# Editing a minibinder against a bacterial toxin

The starting design was an 85-residue helical minibinder, set against a bacterial toxin or possibly one domain of it.

Target: MKEVRDFDFSVDKNKKLLADRGVGFEQVIRELKANKELDIVEHPNKDKYPDQKVFVIEIEKYVYAVPFIQKGDCCFLKTIFPSRKLTKKYLY

Starting design: DLSPLDLFDLARDEIVALAGNPGGTLRKARRILHRNQRLVAAAGAAPSATPAERREAEIIEEEMTEMVIFFFIKDEEEAEELRAQ

Structure prediction before any mutation:
């Protein structure tokens, strides 16, 4: 289904992300289901890693990179990391 | 004087550039990783660092490892080996 993407993630990773920074995959998925991602960046070596990409997402006025693996209609989210550089690029 | 997050942004730029380079290898990525993790660890170990700053440095070190795994490692056993270092 092209209009709706499925998302999955490790529950253990999500718990660690929430404990570390208070930002977990549920907040990311909420933005993605609303089509609010700022960008989708492909892996720089697409020949070897064609299904690995990065969502660029704003959450509470800060920008995060969210690496994921595309498996058909499902996006498996790997982690979330903040970026001061991306925050400057997209919000300032 | 760069914060752990500034060091992470610079390391990401290096790792992404390496991942797009035909001569980019995991060995080179590991060298970049370990060098930058030492810089982050030094920032967190500074006498003036608060407990929160030390915790942030530890979080950033782990995130650098996950970044290298994402860009260079498909094999889960190899990923776990890198995490254990």
């Amino acid at each position: 289904m092209k209009e709706v993407r499925d998302f999955d993630f490790s529950v253990d990773k999500n718990k660690k992300l929430l404990a570390d920074r208070g930002v977990g995959f549920e907040q990311v998925i909420r933005e993605l289901k609303a089509n609010k991602e700022l960008d989708i960046v492909e892996h720089p070596n697409k020949d070897k890693y064609p299904d690995q990409k990065v969502f660029v997402i704003e959450i509470e006025k800060y920008v995060y990179a969210v690496p994921f693996i595309q498996k058909g209609d499902c996006c498996f989210l790997k982690t979330i990391f903040p970026s001061r550089k991306l925050t400057k690029k997209y919000l300032y | 004087d760069l914060s752990p997050l500034d060091l992470f942004d610079l390391a990401r730029d290096e790792i992404v550039a390496l991942a797009g380079n035909p001569g980019g290898t995991l060995r080179k990525a590991r060298r970049i990783l370990h060098r930058n993790q030492r810089l982050v660890a030094a920032a967190g170990a500074a006498p003036s660092a608060t407990p929160a700053e030390r915790r942030e440095a530890e979080i950033i070190e782990e995130e650098m490892t996950e970044m290298v795994i994402f860009f260079f490692i498909k094999d889960e056993e190899e990923a776990e080996e890198l995490r254990a270092q």

The binder sat on the target through helices 1 and 3. On helix 1, Asp6, Asp9 and Asp13 met the target's Ser83, Arg84 and Lys85. On helix 3, Glu62 and Glu63 paired with the target's Lys16 and Arg21, while Phe70, Phe71 and Phe72 hydrogen-bonded through the backbone to its Gln52, His43 and Tyr49.

All structures and binding outcomes here were predicted by computer, not measured. Each trial modified the best design so far, the template, and only improvements were carried forward.

## Trial 1: E62D

Glu62, on helix 3, formed a salt bridge with the target's Lys16 but lay near its like-charged Asp20. With E62D in place, the binder appeared to match the template in predicted binding. Asp62 kept the bridge and cleared Asp20, while the binder's Arg55 lost its own bridge to Asp20, perhaps an even trade.

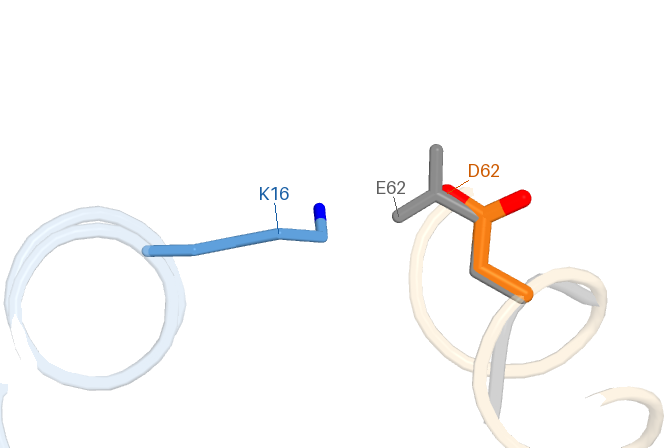
E62D beside the target's Lys16, with the old side chain gray, the new one orange and target residues blue. The close-ups each come from a single predicted structure, whose polar contacts are dashed; the text goes by what most predictions agree on, which may be fewer bonds.

## Trial 2: L5E

Leu5, early in helix 1, rested against the target's Pro82. The L5E variant was predicted to bind more tightly, and became the template. Glu5 hydrogen-bonded to the target's Tyr62 and Arg84 backbone and paired with the Arg84 side chain, which the binder's Ser3 now also engaged. A carboxylate probably suited this polar, basic patch better than leucine.

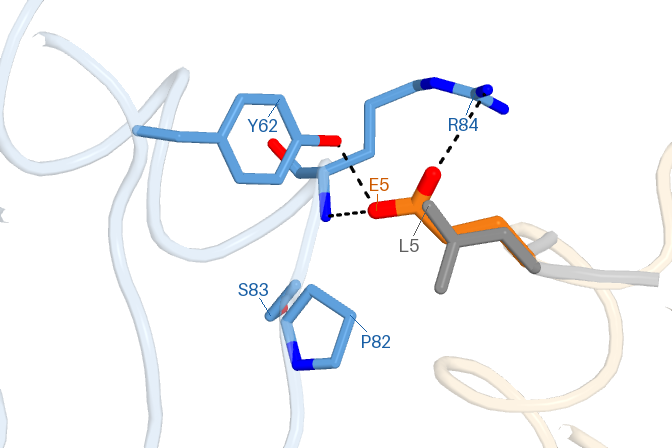
L5E with the target's Tyr62, Pro82, Ser83 and Arg84.

## Trial 3: A19E

Ala19, on helix 1, grazed the target's His43, Pro44 and Asn45. Next came A19E, which greatly worsened predicted binding. The binder could not be placed reliably; there may have been too little room beside that loop for a long, charged side chain.

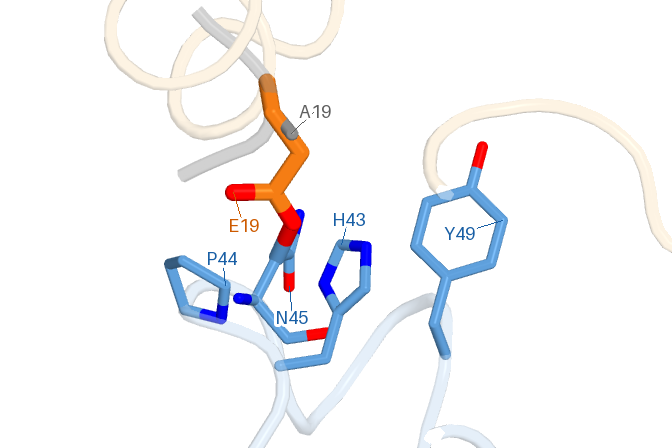
A19E with the target's His43, Pro44, Asn45 and Tyr49.

## Trial 4: E63R and K74I

Glu63 paired with the target's Arg21 and leaned on Phe81; Lys74, in the loop after helix 3, lay against the target's Tyr49 and hydrogen-bonded to its Lys48 backbone. When the binder took on E63R and K74I, modelled engagement was severely impaired. No dependable pose emerged. Arg63 could have repelled Arg21, and isoleucine cannot make lysine's hydrogen bond, but the effects were not separated.

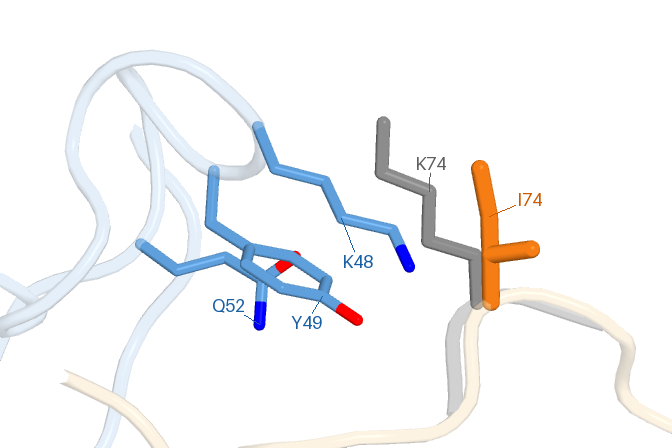
K74I, laid onto the earlier pose, with the target's Lys48, Tyr49 and Gln52.

## Trial 5: V16P and A19K

Val16 and Ala19, both on helix 1, brushed the target's loop around Pro44. Together, V16P and A19K were expected to weaken the complex greatly. The binding geometry became uncertain. Proline may have disrupted the helix, and lysine, like glutamate earlier, may have been too long for position 19.

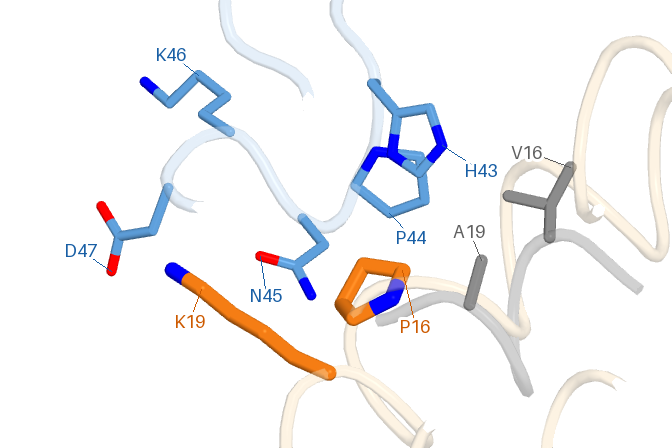
V16P and A19K, laid onto the earlier pose, with the target's His43 through Asp47.

## Trial 6: M67Y

Met67, on helix 3, lay against the target's Phe81. Incorporating M67Y sharply reduced predicted affinity. Tyr67 still met Phe81, and packing on the target's Lys85 merely passed from the binder's Asp9 to Asp13. The contacts did not explain the drop, though a rigid ring may have fitted less comfortably.

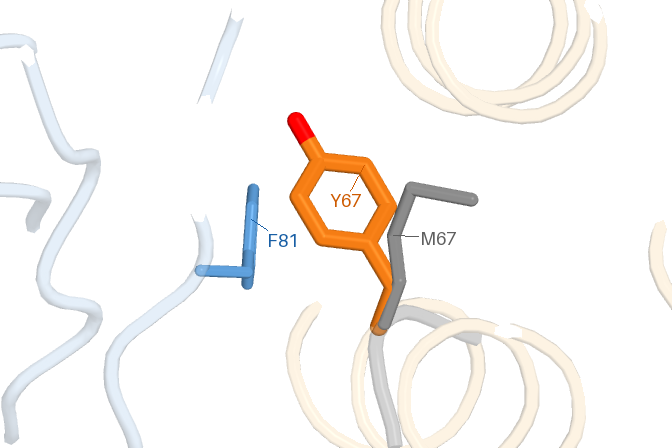
M67Y beside the target's Phe81.

## Trial 7: I60S

Ile60, on helix 3, only skimmed the target's Arg21. With I60S, the modelled binder fell far short of the template. Ser60 held no steady contact, and although Phe70 reached the target's Val54, Ser3 and Asp9 lost hydrogen bonds to its Arg84 and Ser83. Such distant changes suggested that isoleucine helped support the binder's shape.

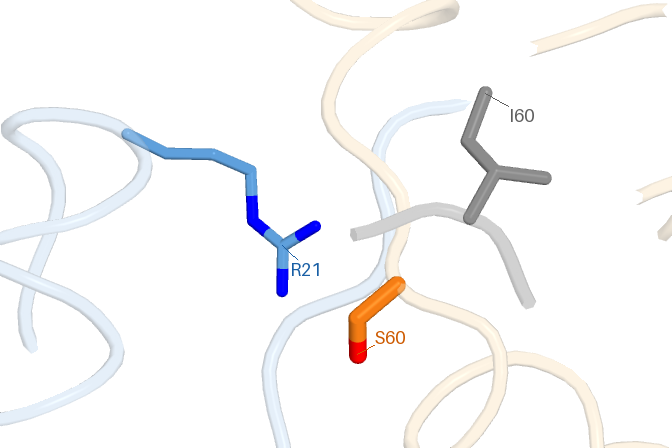
I60S near the target's Arg21.

## Trial 8: F8L and H34R

Phe8, on helix 1, packed against the target's Phe81, while His34, on helix 2, had no lasting target contact. The variant with F8L and H34R was predicted to bind more tightly, and became the template. Leu8 only grazed Phe81 and Pro82, Arg34 stayed off the interface, and Glu5 settled against Pro82. Less bulk may have let helix 1 seat better, but neither edit was tested alone.

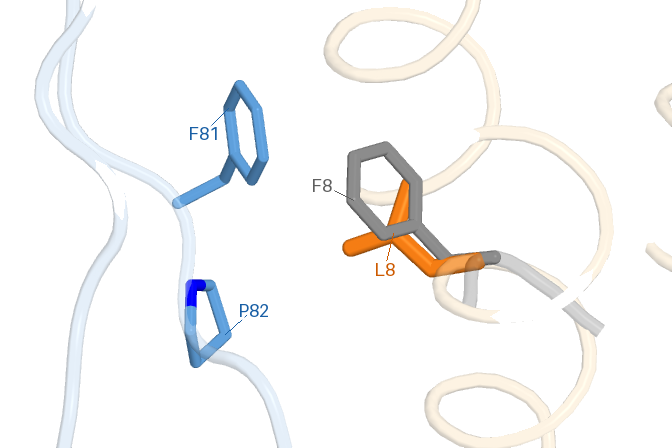
F8L with the target's Phe81 and Pro82.

## Trial 9: G20V and I59G

Gly20, at the end of helix 1, lightly touched the target's Pro44, and Ile59, on helix 3, rested on its Asp20. The pairing of G20V and I59G made predicted binding much worse. No convincing pose was found. Valine could have crowded the loop, or glycine could have removed packing and loosened helix 3.

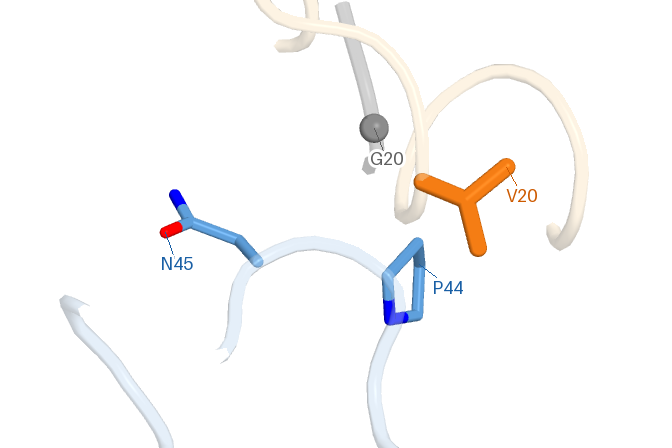
G20V, laid onto the earlier pose, with the target's Pro44 and Asn45.

## Trial 10: L82F

Leu82, on helix 4, made no steady contact with the target. When the binder took on L82F, predicted engagement was preserved. Phe82 also stayed clear, presumably why it mattered little; a new salt bridge from the binder's Glu76 to the target's Lys78 brought no evident gain.

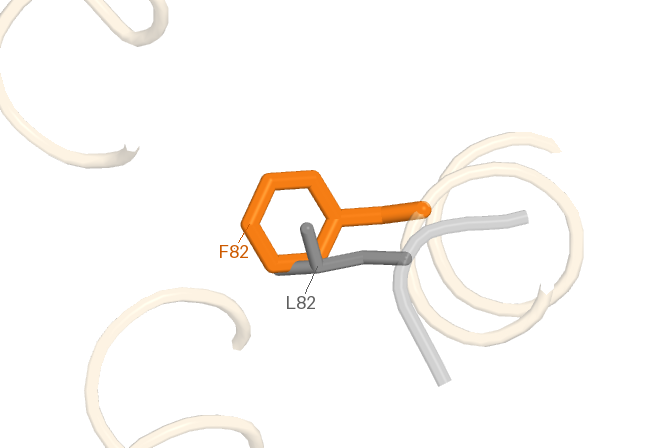
L82F, with no target residue close enough to draw.

## Trial 11: L10D

Leu10, on helix 1, had no persistent partner on the target. L10D was expected to leave the complex essentially unchanged. Asp10 found no partner either, so the added charge probably pointed away from the interface.

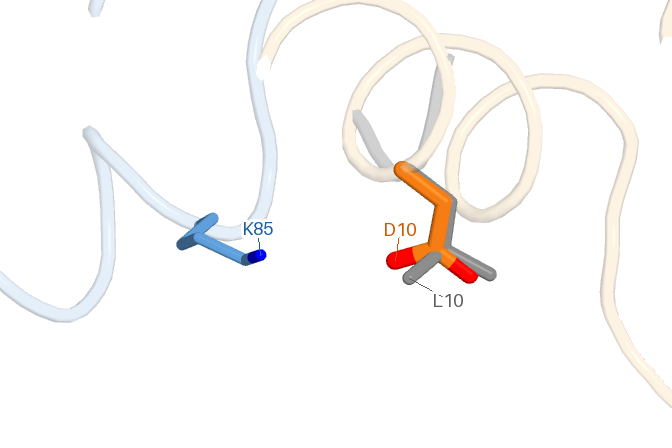
L10D with the target's Lys85.

## Trial 12: R12W and D75E

Arg12, on helix 1, lay against the target's Phe81 and hydrogen-bonded to Ser83; Asp75, in the loop after helix 3, had no steady contact. Incorporating R12W and D75E cut predicted affinity steeply. The binder lacked a reliable placement. Tryptophan could hardly mimic arginine's slender reach, though D75E may have contributed.

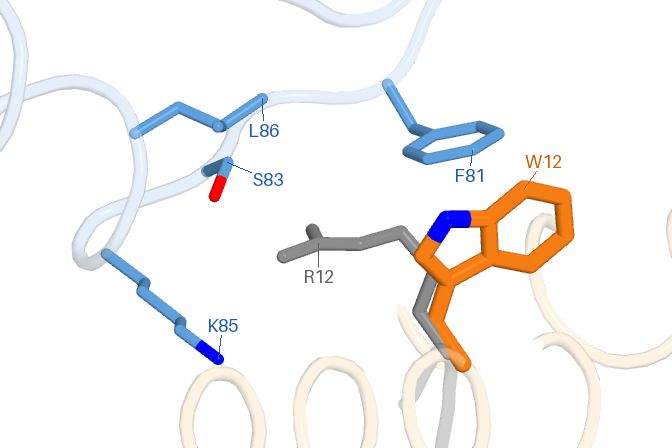
R12W, laid onto the earlier pose, with the target's Phe81, Ser83, Lys85 and Leu86.

## Trial 13: F70L

Phe70, on helix 3, nestled among the target's Gln52, Lys53, Pro67, Phe68 and Lys78, with a backbone hydrogen bond to Gln52. With F70L, the binder appeared far weaker than the template in the prediction. Leu70 packed only against Val54 and Pro67, and the pose shifted, Glu5 leaving the target's Tyr62 for salt bridges with Arg84 and Lys88. Leucine probably could not fill the site that anchored the ring.

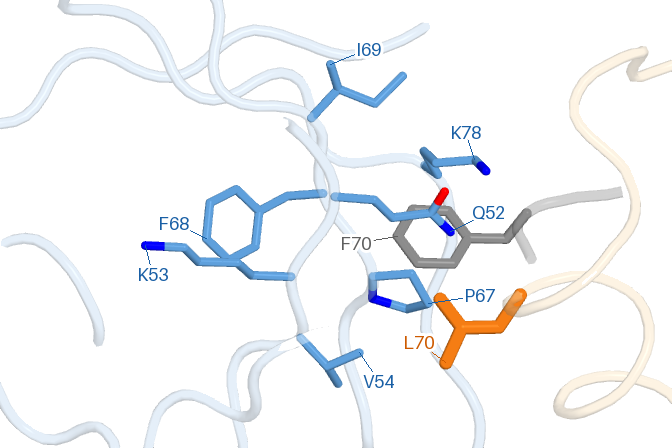
F70L with the target's Gln52 through Val54, Pro67 through Ile69, and Lys78.

## Trial 14: L8I

Leu8 sat lightly against the target's Phe81 and Pro82. The L8I variant was predicted to bind less tightly. Ile8 kept those faint contacts, but Glu5 lost its hydrogen bond to the target's Arg84 backbone. Branching close to the main chain may have nudged helix 1.

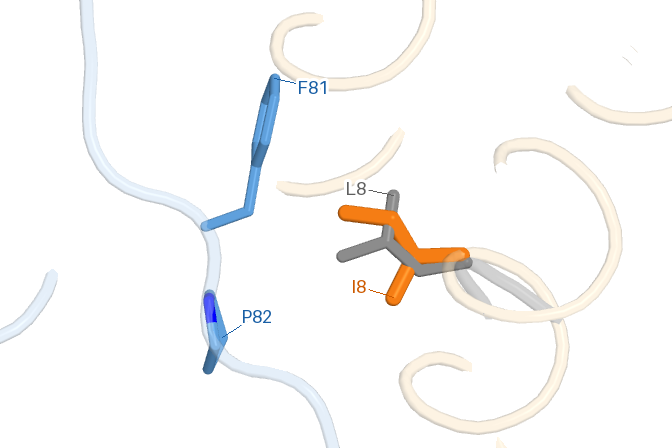
L8I with the target's Phe81 and Pro82.

## Trial 15: L2P and D75E

Leu2 and Asp75 lay in binder loops, neither in steady contact with the target. Then came L2P with D75E, which greatly worsened predicted binding. No trustworthy pose remained, and the contacts offered no explanation. D75E had now appeared in two steep declines, but never alone.

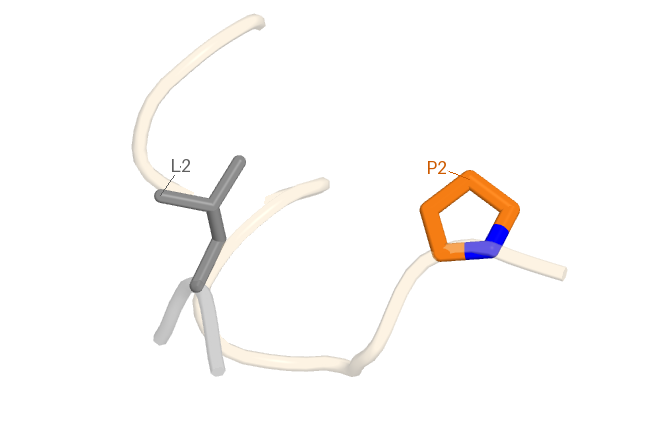
L2P, laid onto the earlier pose, with no target residue close enough to draw.

## Trial 16: F71V

Phe71, on helix 3, packed against the target's His43 and Pro44, with a backbone hydrogen bond to His43. Once the binder took on F71V, modelled engagement was badly impaired. Val71 only brushed the loop, Phe70 switched its backbone bond from Gln52 to His43, and Asp9 lost packing on the target's Ser83 and Lys85. Valine was probably too short to hold this end in register.

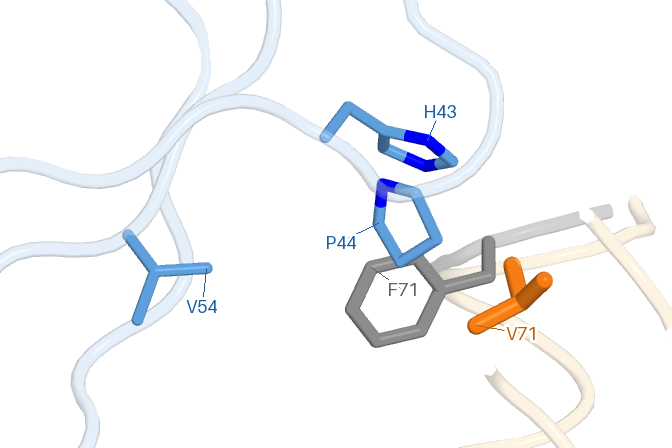
F71V with the target's His43, Pro44 and Val54.

## Trial 17: L10D and E53D

Neither Leu10 on helix 1 nor Glu53 on helix 3 held a target contact. L10D with E53D was expected to leave the complex about as strong. Asp10 just grazed the target's Lys85 and Asp53 stayed clear, consistent with both positions being peripheral.

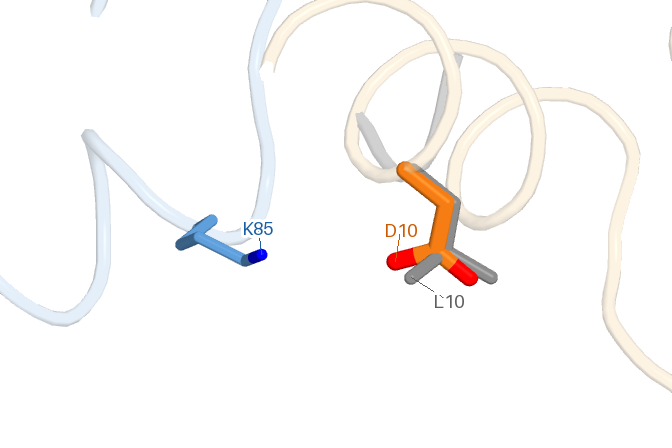
L10D, from the paired variant, near the target's Lys85.

## Trial 18: I60N and E62Q

Ile60 skimmed the target's Arg21, and Glu62 paired with its Lys16 near Asp20. Incorporating I60N and E62Q greatly lowered predicted affinity. Asn60 hydrogen-bonded to Arg21, and Gln62 to Lys16 in place of the salt bridge. Losing that charge may have hurt, but I60S suggested that a polar residue at 60 could be costly by itself.

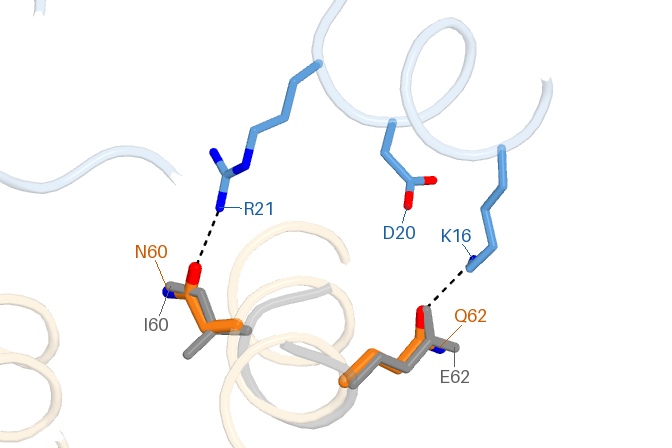
I60N and E62Q with the target's Lys16, Asp20 and Arg21.

## What the target wants from a binder

The overall best design came from trial 8 and carried L5E, F8L and H34R. It was predicted to bind far better than the start, with a confidently modelled interface.

Final design: DLSPEDLLDLARDEIVALAGNPGGTLRKARRILRRNQRLVAAAGAAPSATPAERREAEIIEEEMTEMVIFFFIKDEEEAEELRAQ

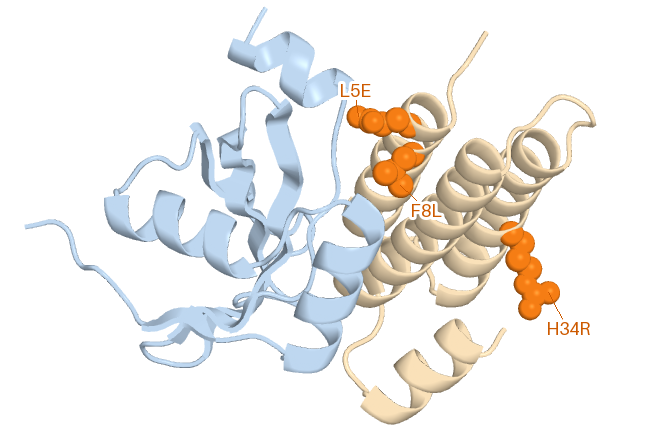
The final complex, with the target pale blue, the binder pale orange and the changed side chains as orange spheres.

The predictions favored an acidic face on helix 1, with Glu5, Asp6, Asp9 and Asp13 meeting the target's Tyr62 and Ser83 to Lys85. Around its Phe81 they favored flexible side chains: Arg12, Met67, and leucine over isoleucine at 8. On helix 3, the preferred designs kept glutamate or aspartate at 62 for the target's Lys16, Glu63 for its Arg21, and hydrophobic Ile60. Phe70 and Phe71 behaved as aromatic anchors, while positions 10, 53 and 82 tolerated the changes tried.

The predictions disfavored smaller aliphatic residues at those anchors, tyrosine at 67, polar residues at 60 and long, charged side chains at 19. Prolines at 2 or 16, tryptophan at 12, arginine at 63 and the edits at 20, 59, 74 and 75 also fared poorly, but only in pairs, so their individual costs remained uncertain.